Side-chain swaps in a minibinder against glucosamine 6-phosphate N-acetyltransferase

Target, glucosamine 6-phosphate N-acetyltransferase from Apocrita: MSRIQQEKPVEDDEINLFNPAILDRLPVSPVAGLHIRPLRTTDYDKGFLVLLSQLTDVGNVTKEQFLNRFYNMKTAGGYYIVVIEDTNSGKVIACASLVVEQKFIHNCSVRGRLEDVVVNNNYRGKSLGKLVVTIVVQLARYFHCYKLSLDCVDRLVPFYENIGFKRETNNANYLNMRFHGENATEQSRL

Starting binder, 65 residues: QTFDLREPDERKFARQALKFLIAQDLEARKRNGLGPFDPEAFAAWLRRQVSPALYDLVMRAFREQ

Backbone model:
């Protein structure tokens, strides 16, 4: 608190990555004890990076680095990171990202990419993966994406097919060119 | 994405981003033994640190101070 703590609120208000009213327009029912919302500037302190570390190598991301990326994503547009907060603990327990890409094809349309689907290991068996992915599907529809694509490990194909994704035959080669010897694990951990 | 600083929430975002980035500039200047805040040096530093979209937003908020 500053020298005038009793008169002024904290200057660093919560900022949503995207307009939360968009989520209110989706055909998704509320779930007791869960708050489905955009990523916020305050989510560094709610375990967002810890949650992502279940998916892949995150490294030692500082709050400054998180906020730099957040501000860049928000100003660029096209990044829709949805989180599920457990209202009892105040922690982020699941997330998924929609990346909306502008295209010239399909009459200057947009396509969606589903990225970074992760559910807190202690919350498995509660269908949170299906919930957060379904929200991204509805977002992709809301933005009129001509398709929504993802990459996943073979064991997750039935999970995504149950939601409505289809495996494309003769059209889906996953090729990498790695730089710096990094691991290329991009799959969701559901 | 284009931001309208007449909108209260977008103005709030722009001002918080500005405050955060000024703090980063001041810390970098201190670490490198540079003098006090310099608006022209800030703009040059900022252009190297952030996307063109974030640069434009922050500089619009800065010039409205």
């Amino acid at each position: 608190m500053s020298r005038i703590q009793q008169e002024k609120p904290v200057e660093d208000d919560e900022i949503n990555l995207f307009n939360p009213a968009i989520l209110d327009r989706l055909p998704v029912s509320p779930v007791a004890g869960l708050h489905i919302r955009p990523l916020r500037t305050t989510d560094y302190d709610k375990g967002f990076l810890v949650l992502l570390s279940q998916l892949t190598d995150v490294g030692n991301v500082t709050k400054e680095q998180f906020l730099n990326r957040f501000y860049n994503m928000k100003t660029a547009g096209g990044y829709y990171i949805v989180v599920i907060e457990d209202t009892n603990s105040g922690k982020v327990i699941a997330c998924a990202s929609l990346v909306v890409e502008q295209k010239f094809i399909h009459n200057c349309s947009v396509r969606g990419r589903l990225e970074d689907v992760v559910v807190n290991n202690n919350y498995r068996g509660k269908s949170l993966g299906k919930l957060v992915v379904t929200i991204v599907v509805q977002l992709a529809r809301y933005f009129h994406c001509y398709k929504l694509s993802l990459d996943c490990v073979d064991r997750l194909v039935p999970f995504y097919e149950n939601i409505g994704f289809k495996r494309e035959t003769n059209n889906a080669n996953y090729l990498n060119m790695r730089f710096h010897g990094e691991n290329a694990t991009e799959q969701s951990r559901l | 994405q284009t931001f309208d600083l007449r909108e209260p929430d977008e103005r709030k975002f722009a001002r918080q981003a500005l405050k955060f980035l000024i703090a980063q500039d001041l810390e970098a200047r201190k670490r490198n033994g540079l003098g006090p805040f310099d608006p022209e040096a800030f703009a040059a530093w900022l252009r190297r640190q952030v996307s063109p979209a974030l640069y434009d937003l922050v500089m619009r908020a800065f010039r409205e101070q």

The site on the target comprised a helical face (Glu64, Leu67, Asn68, Tyr71, Asn72, Lys74, Thr75 and Ala76), the loop residue Gly77, and a loop running from Asp13 to Ile15. The binder met it mainly through helix 1, with help from its N-terminal loop and the region around the start of helix 3. All structures and binding outcomes here were computed, and none was measured in the laboratory.

Each design was made from the current lead, initially the starting binder, and compared with it. Residues belong to the binder unless labelled as the target's.

1. If F3P, K12R and Q24Y were made, the binder was predicted to bind worse. In the current lead, Phe3 rested on target Thr75, Lys12 lay against target Ile15, and Gln24 hydrogen-bonded to target Glu64 and Asn68. Arginine kept the charge at 12, but proline removed an aromatic ring and tyrosine replaced a flexible amide with a bulky one-hydroxyl ring. The design had no reliable pose, so the loss could not be traced to one swap.

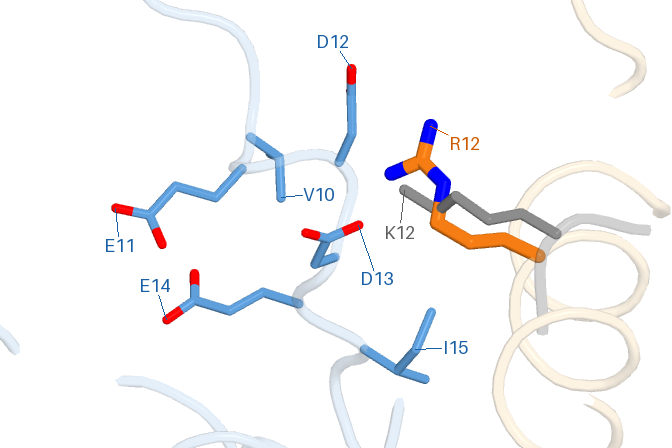
K12R beside target residues Val10 to Ile15, with the old side chain in gray, the new one in orange and the target in blue. The close-ups each come from a single predicted structure, whose polar contacts are dashed; some don't hold up in repeat predictions, and the text doesn't count them.

2. Consider F13H, Q16A and A53Q, which tended to worsen predicted binding. Phe13 had sat among target Ile15, Tyr71, Lys74 and Thr75, and Gln16 had hydrogen-bonded to the backbone of target Asp13. Ala53 only grazed target Thr75. A smaller ring at 13 and a methyl group at 16 may have left too little contact, though no dependable pose emerged to show it.

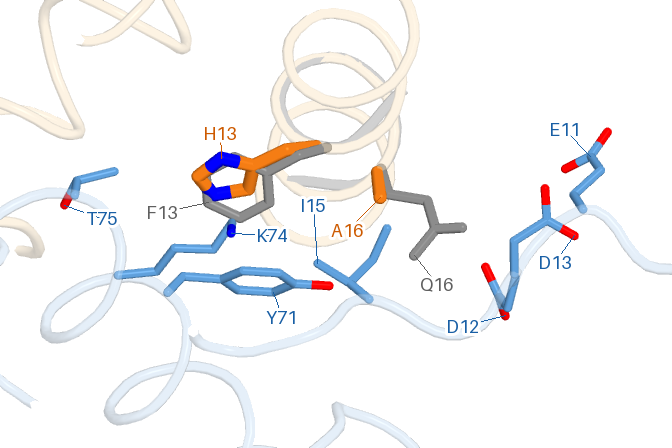
F13H and Q16A, laid onto the earlier pose, near target Asp13, Ile15, Tyr71 and Thr75.

3. Under F3Y, Q16R and L54Q, predicted affinity went down. The swaps added a hydroxyl to the ring on target Thr75, put a long cation beside target Asp13, and made polar the helix 3 residue that lay against target Tyr71, Asn72 and Thr75. Arginine might seem suited to the target's acidic loop, but this combination could not be placed with confidence.

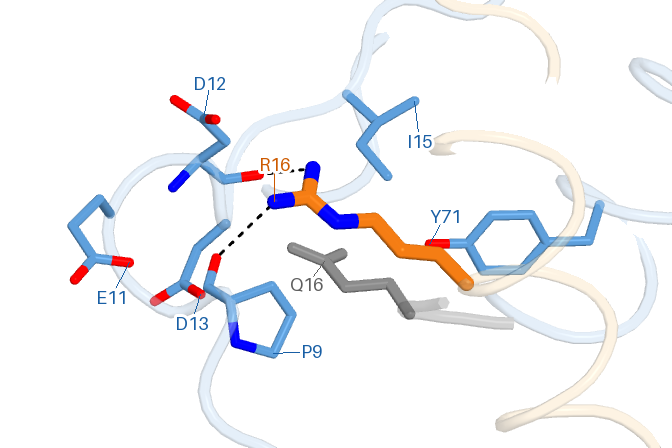
Q16R near target Glu11, Asp12, Asp13, Ile15 and Tyr71.

4. As for A17L, the binder ended up with worse predicted binding. Ala17, in helix 1, had touched target Tyr71, and the leucine design had no trustworthy pose. Leucine is chemically a reasonable partner for an aromatic ring, so the likely difficulty was fitting its extra bulk among the neighbours present in this design.

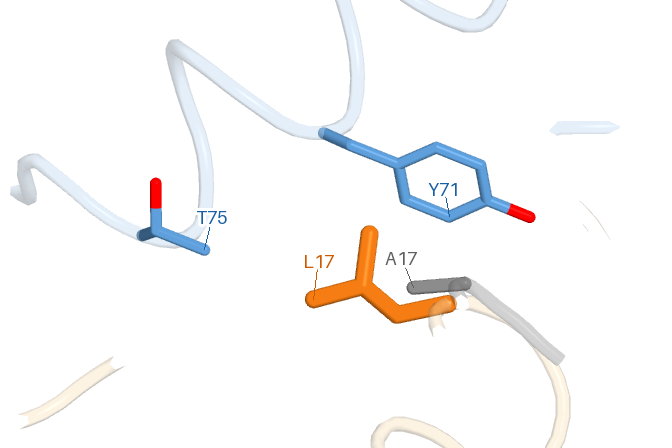
A17L with target Tyr71 and Thr75.

5. If Q16H was made, the binder was predicted to bind better, and this design became the current lead. Gln16 had engaged target Asp13 and Ile15. His16 gave up Asp13, kept Ile15, and reached target Thr41 and Tyr71, hydrogen-bonding to the latter. Phe20 meanwhile lost touch with target Asn68. The gain belonged to this swap alone, plausibly because an imidazole offers both a flat packing surface and hydrogen-bonding nitrogens.

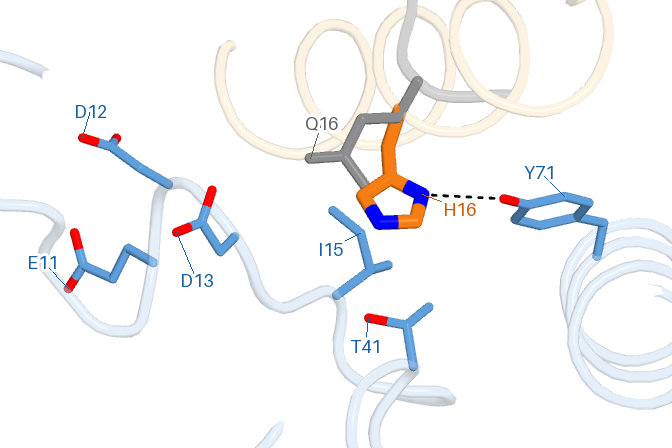
Q16H among target Asp13, Ile15, Thr41 and Tyr71.

6. Consider F13Y, L21R and A53Q, which sharply worsened predicted binding. Phe13 had packed against target Ile15, Tyr71 and Lys74, while Leu21 and Ala53 merely brushed target Asn68 and Thr75, respectively. Each swap added hydrogen-bonding capacity near polar target groups. No credible pose resulted, however, and the old contacts did not explain so large a loss.

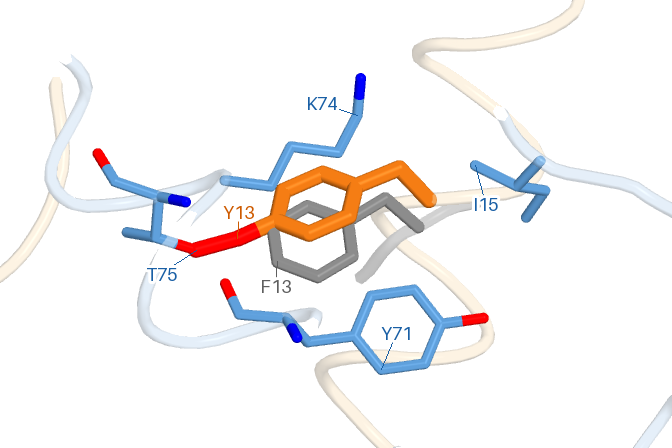
F13Y with target Ile15, Tyr71, Lys74 and Thr75.

7. Under F13Y, L21R and L34D, predicted affinity fell steeply. The hydroxyl at 13 and the arginine at 21 were now joined by an acidic residue at a loop position that had made no steady target contact. The pose was again uncertain. Sharing two swaps with design 6 suggested that the pair fitted this lead poorly, although the third swap could have mattered in either case.

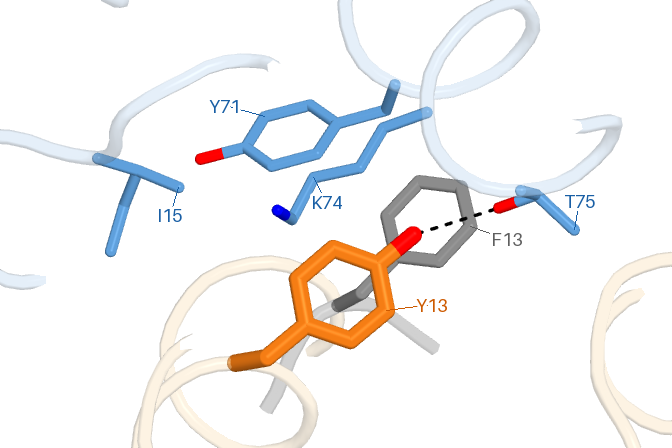
F13Y beside target Ile15, Tyr71, Lys74 and Thr75.

8. As for K12R, H16A and L54Q, the binder ended up with far worse predicted binding. Lys12 had lain along target Glu11, Asp12 and Ile15, and Leu54 against target Tyr71 and Thr75. Alanine removed the imidazole that had helped in design 5, while glutamine made a nonpolar contact polar. Either could have contributed, but there was no reliable pose to inspect.

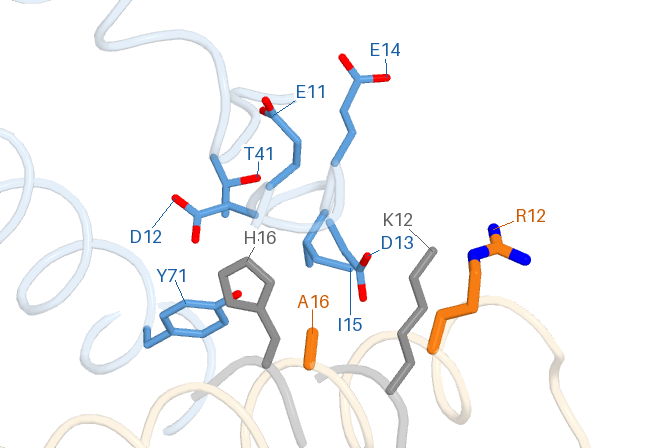
H16A and K12R near target Glu11 to Ile15, Thr41 and Tyr71.

9. If Q1N, H16F and A53G were made, the binder was predicted to bind worse. The pose shifted. Phe16 packed against target Thr41, Thr42 and Leu67, leaving the Ile15 and Tyr71 that histidine had engaged. Asn1 made no steady contact, and Gly53 only skimmed target Tyr71. Lys12 gained target Asp13, but Gln24 lost its packing with target Glu64 and its bond to target Asn68. A ring without polar atoms may have favored this different seating, though three swaps shared the result.

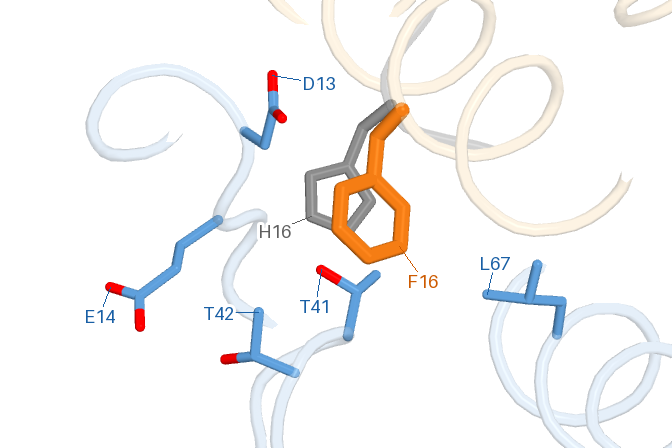
H16F near target Thr41, Thr42 and Leu67, with the old binder laid onto the new pose.

10. Consider F3T, F13Q and H16R, which greatly worsened predicted binding. Three rings disappeared together: Phe3 from target Thr75, Phe13 from target Ile15, Tyr71 and Lys74, and His16 from target Ile15, Thr41 and Tyr71. The design could not be positioned with confidence. Its polar replacements probably offered too little flat surface to cover this patch.

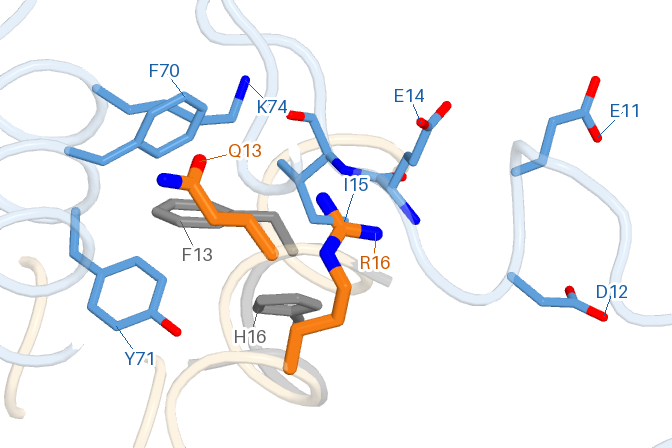
H16R and F13Q, laid onto the earlier pose, near target Ile15, Phe70, Tyr71 and Lys74.

11. Under L54Q, predicted affinity dropped sharply. Leu54 had packed against target Tyr71 and Thr75, and this swap alone was enough to leave the pose in doubt. An amide must shed water to enter an interface and needs well-placed partners in return. With this lead's surrounding side chains, it may not have reached them.

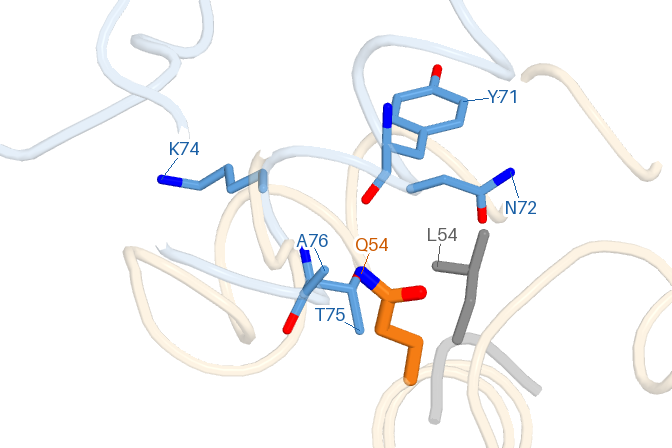
L54Q, laid onto the earlier pose, near target Tyr71, Asn72 and Thr75.

12. As for F13K, A53M and L54Q, the binder ended up with much worse predicted binding and no dependable pose. Lysine replaced the ring beside target Ile15 and Tyr71, bringing a positive charge near target Lys74, and methionine enlarged a residue that had scarcely reached target Thr75. Since L54Q alone had already caused a large loss, little could be inferred about the other swaps.

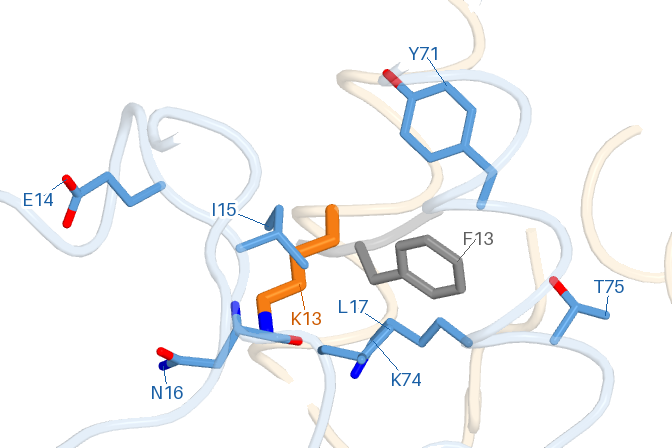
F13K, laid onto the earlier pose, near target Ile15, Tyr71, Lys74 and Thr75.

13. If A17K, F20P and Q24R were made, the binder was predicted to bind far worse. Ala17 had touched target Tyr71, Phe20 had covered target Leu67 and Tyr71, and Gln24 had met target Glu64 and hydrogen-bonded to target Asn68. No convincing pose remained. Proline was a natural suspect, since it removed a ring and tends to break helices, but two new positive charges arrived with it.

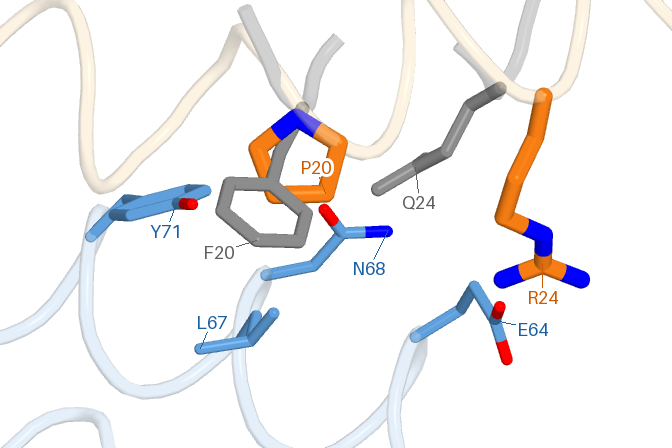
F20P and Q24R, laid onto the earlier pose, with target Glu64, Leu67, Asn68 and Tyr71.

14. Consider A17L, A53Q and L54Q, which improved predicted binding and were carried forward in the current lead. Leu17 packed against target Tyr71, as alanine had. Gln53 now lay firmly on target Thr75 and hydrogen-bonded to its backbone. Gln54 traded leucine's packing on target Tyr71 for a bond to that residue's backbone, and also bonded to target Asn72 and Thr75. Phe20 regained target Asn68, while His16 lost target Thr41 and Tyr71.

A17L and L54Q had each lowered predicted binding when made alone, so the swaps appeared to depend on their context. Perhaps Leu17 took over covering target Tyr71 while the glutamines satisfied the polar groups nearby.

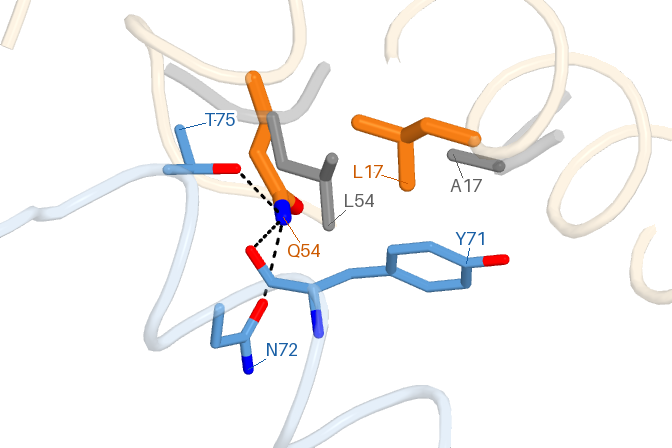
L54Q and A17L with target Tyr71, Asn72 and Thr75.

15. Under F13Y, D25N and E64A, predicted affinity went down. Tyr13 kept phenylalanine's packing and added hydrogen bonds to the backbone of target Tyr71 and to both the backbone and side chain of target Thr75. Positions 25 and 64 of the binder made no steady target contact before or after, although each lost a negative charge. The contacts did not explain the decline.

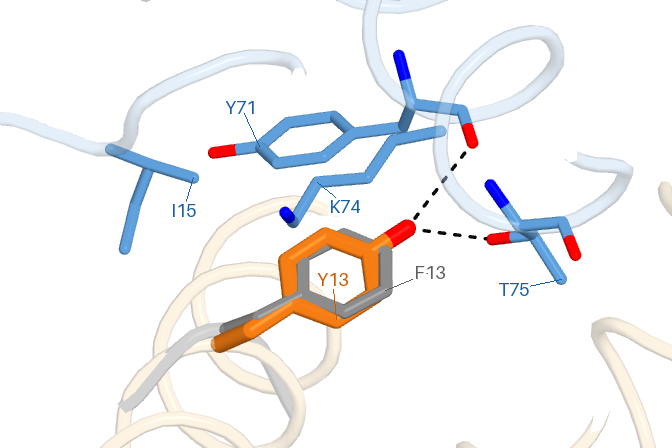
F13Y among target Ile15, Tyr71, Lys74 and Thr75.

16. As for Q1I, K12P and F13Y, the binder ended up with far worse predicted binding. Gln1 had rested on target Gly77, Lys12 had bonded to the backbone of target Glu14 and packed on target Ile15, and Phe13 had occupied its usual patch. The pose became unreliable. Tyrosine had been accommodated in design 15, so suspicion fell more on proline, which could neither make lysine's bond nor readily continue helix 1.

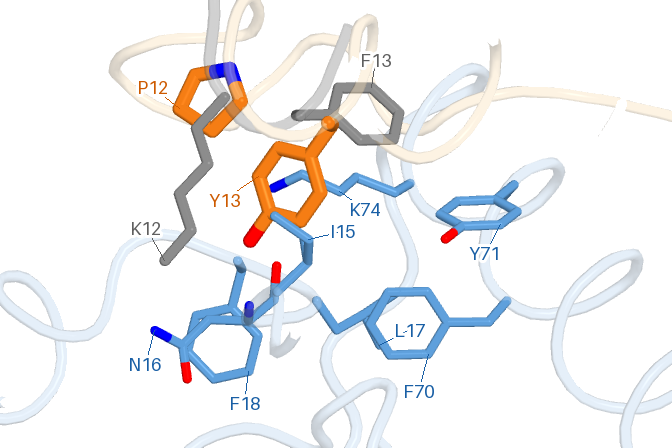
F13Y and K12P, laid onto the earlier pose, near target Ile15, Phe70, Tyr71 and Lys74.

17. If E10D, F13Y and L21R were made, the binder was predicted to bind better, and this design became the current lead. Tyr13 retained the ring's packing and hydrogen-bonded to target Thr75 and the backbone of target Tyr71. Arg21 bonded to target Asn68 and Asn72, where leucine had made no steady contact. Position 10 stayed clear of the target. Gln24 gained a bond to target Glu64, and Gln54 lost its bond to target Thr75.

Arginine's long reach and multiple donors plausibly suited the asparagines, but no swap was isolated. F13Y and L21R had also appeared in designs 6 and 7, so their value may have depended on the swaps of design 14.

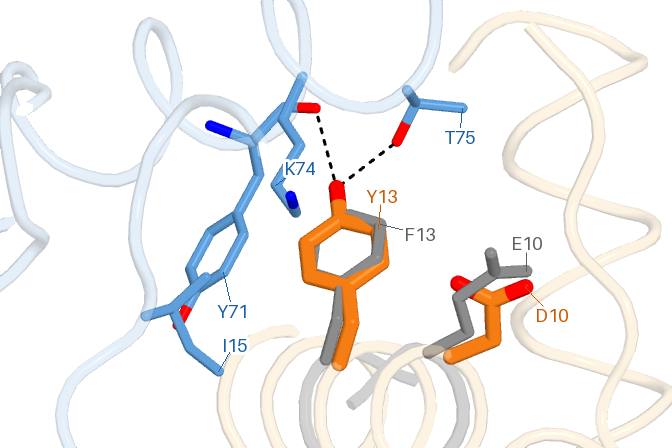
F13Y and E10D, shown with target Ile15, Tyr71, Lys74 and Thr75.

18. Consider Q1S, F3Y and R21Y, which greatly worsened predicted binding. Ser1 only grazed target Thr75 and Gly77, where glutamine had packed. Tyr3 stayed on target Thr75 and bonded to the backbone of target Lys74. Tyr21 bonded to target Asn68 but, unlike arginine, not to target Asn72. His16 recovered target Tyr71 and Gln54 its bond to target Thr75, while Lys12 lost target Glu14 and Ile15. The lost contacts at 1, 12 and 21 may have outweighed the gains.

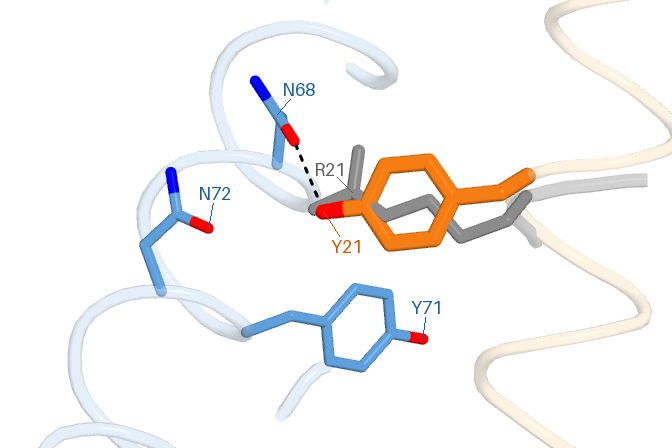
R21Y with target Asn68, Tyr71 and Asn72.

Design 17 was the best overall, with a confidently modelled interface and far better predicted binding than the starting binder. It carried E10D, F13Y, Q16H, A17L, L21R, A53Q and L54Q.

Final binder: QTFDLREPDDRKYARHLLKFRIAQDLEARKRNGLGPFDPEAFAAWLRRQVSPQQYDLVMRAFREQ

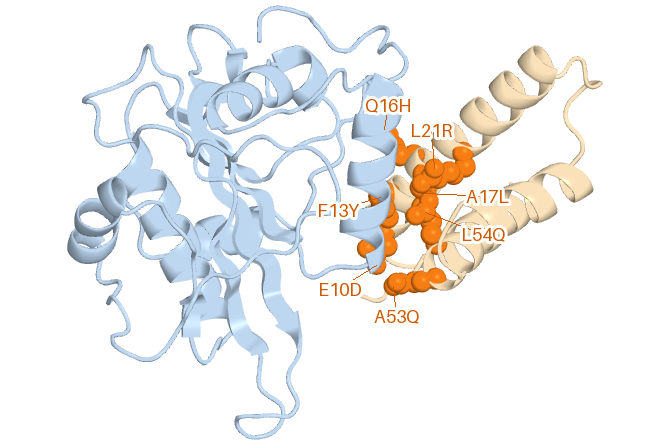
The final complex, with the target in pale blue, the binder in pale orange and the side chains that differ from the start as orange spheres.

The predictions favored a binder that covered target Tyr71 with nonpolar surface and hydrogen-bonded to the polar groups around it. Helix 1 carried most of this interface, with an aromatic ring at 13 (tyrosine in the best design), leucine at 17 and phenylalanine at 20. Histidine at 16, the only swap to help alone, joined Lys12 against target Ile15, and Lys12 also held the backbone of target Glu14. Long hydrogen-bond donors suited the rim: Arg21 for target Asn68 and Asn72, and Gln24 for target Glu64. Gln1, Phe3, Gln53 and Gln54 gathered around target Thr75, with Gln54 also reaching target Asn72.

The predictions disfavored designs with proline in helix 1, lysine, glutamine or histidine at 13, or alanine, arginine or phenylalanine at 16, although all of these came with other swaps. They also argued against introducing Leu17 or Gln54 alone, since these helped only as a group with Gln53, and against trusting an added hydrogen bond without regard to its neighbours.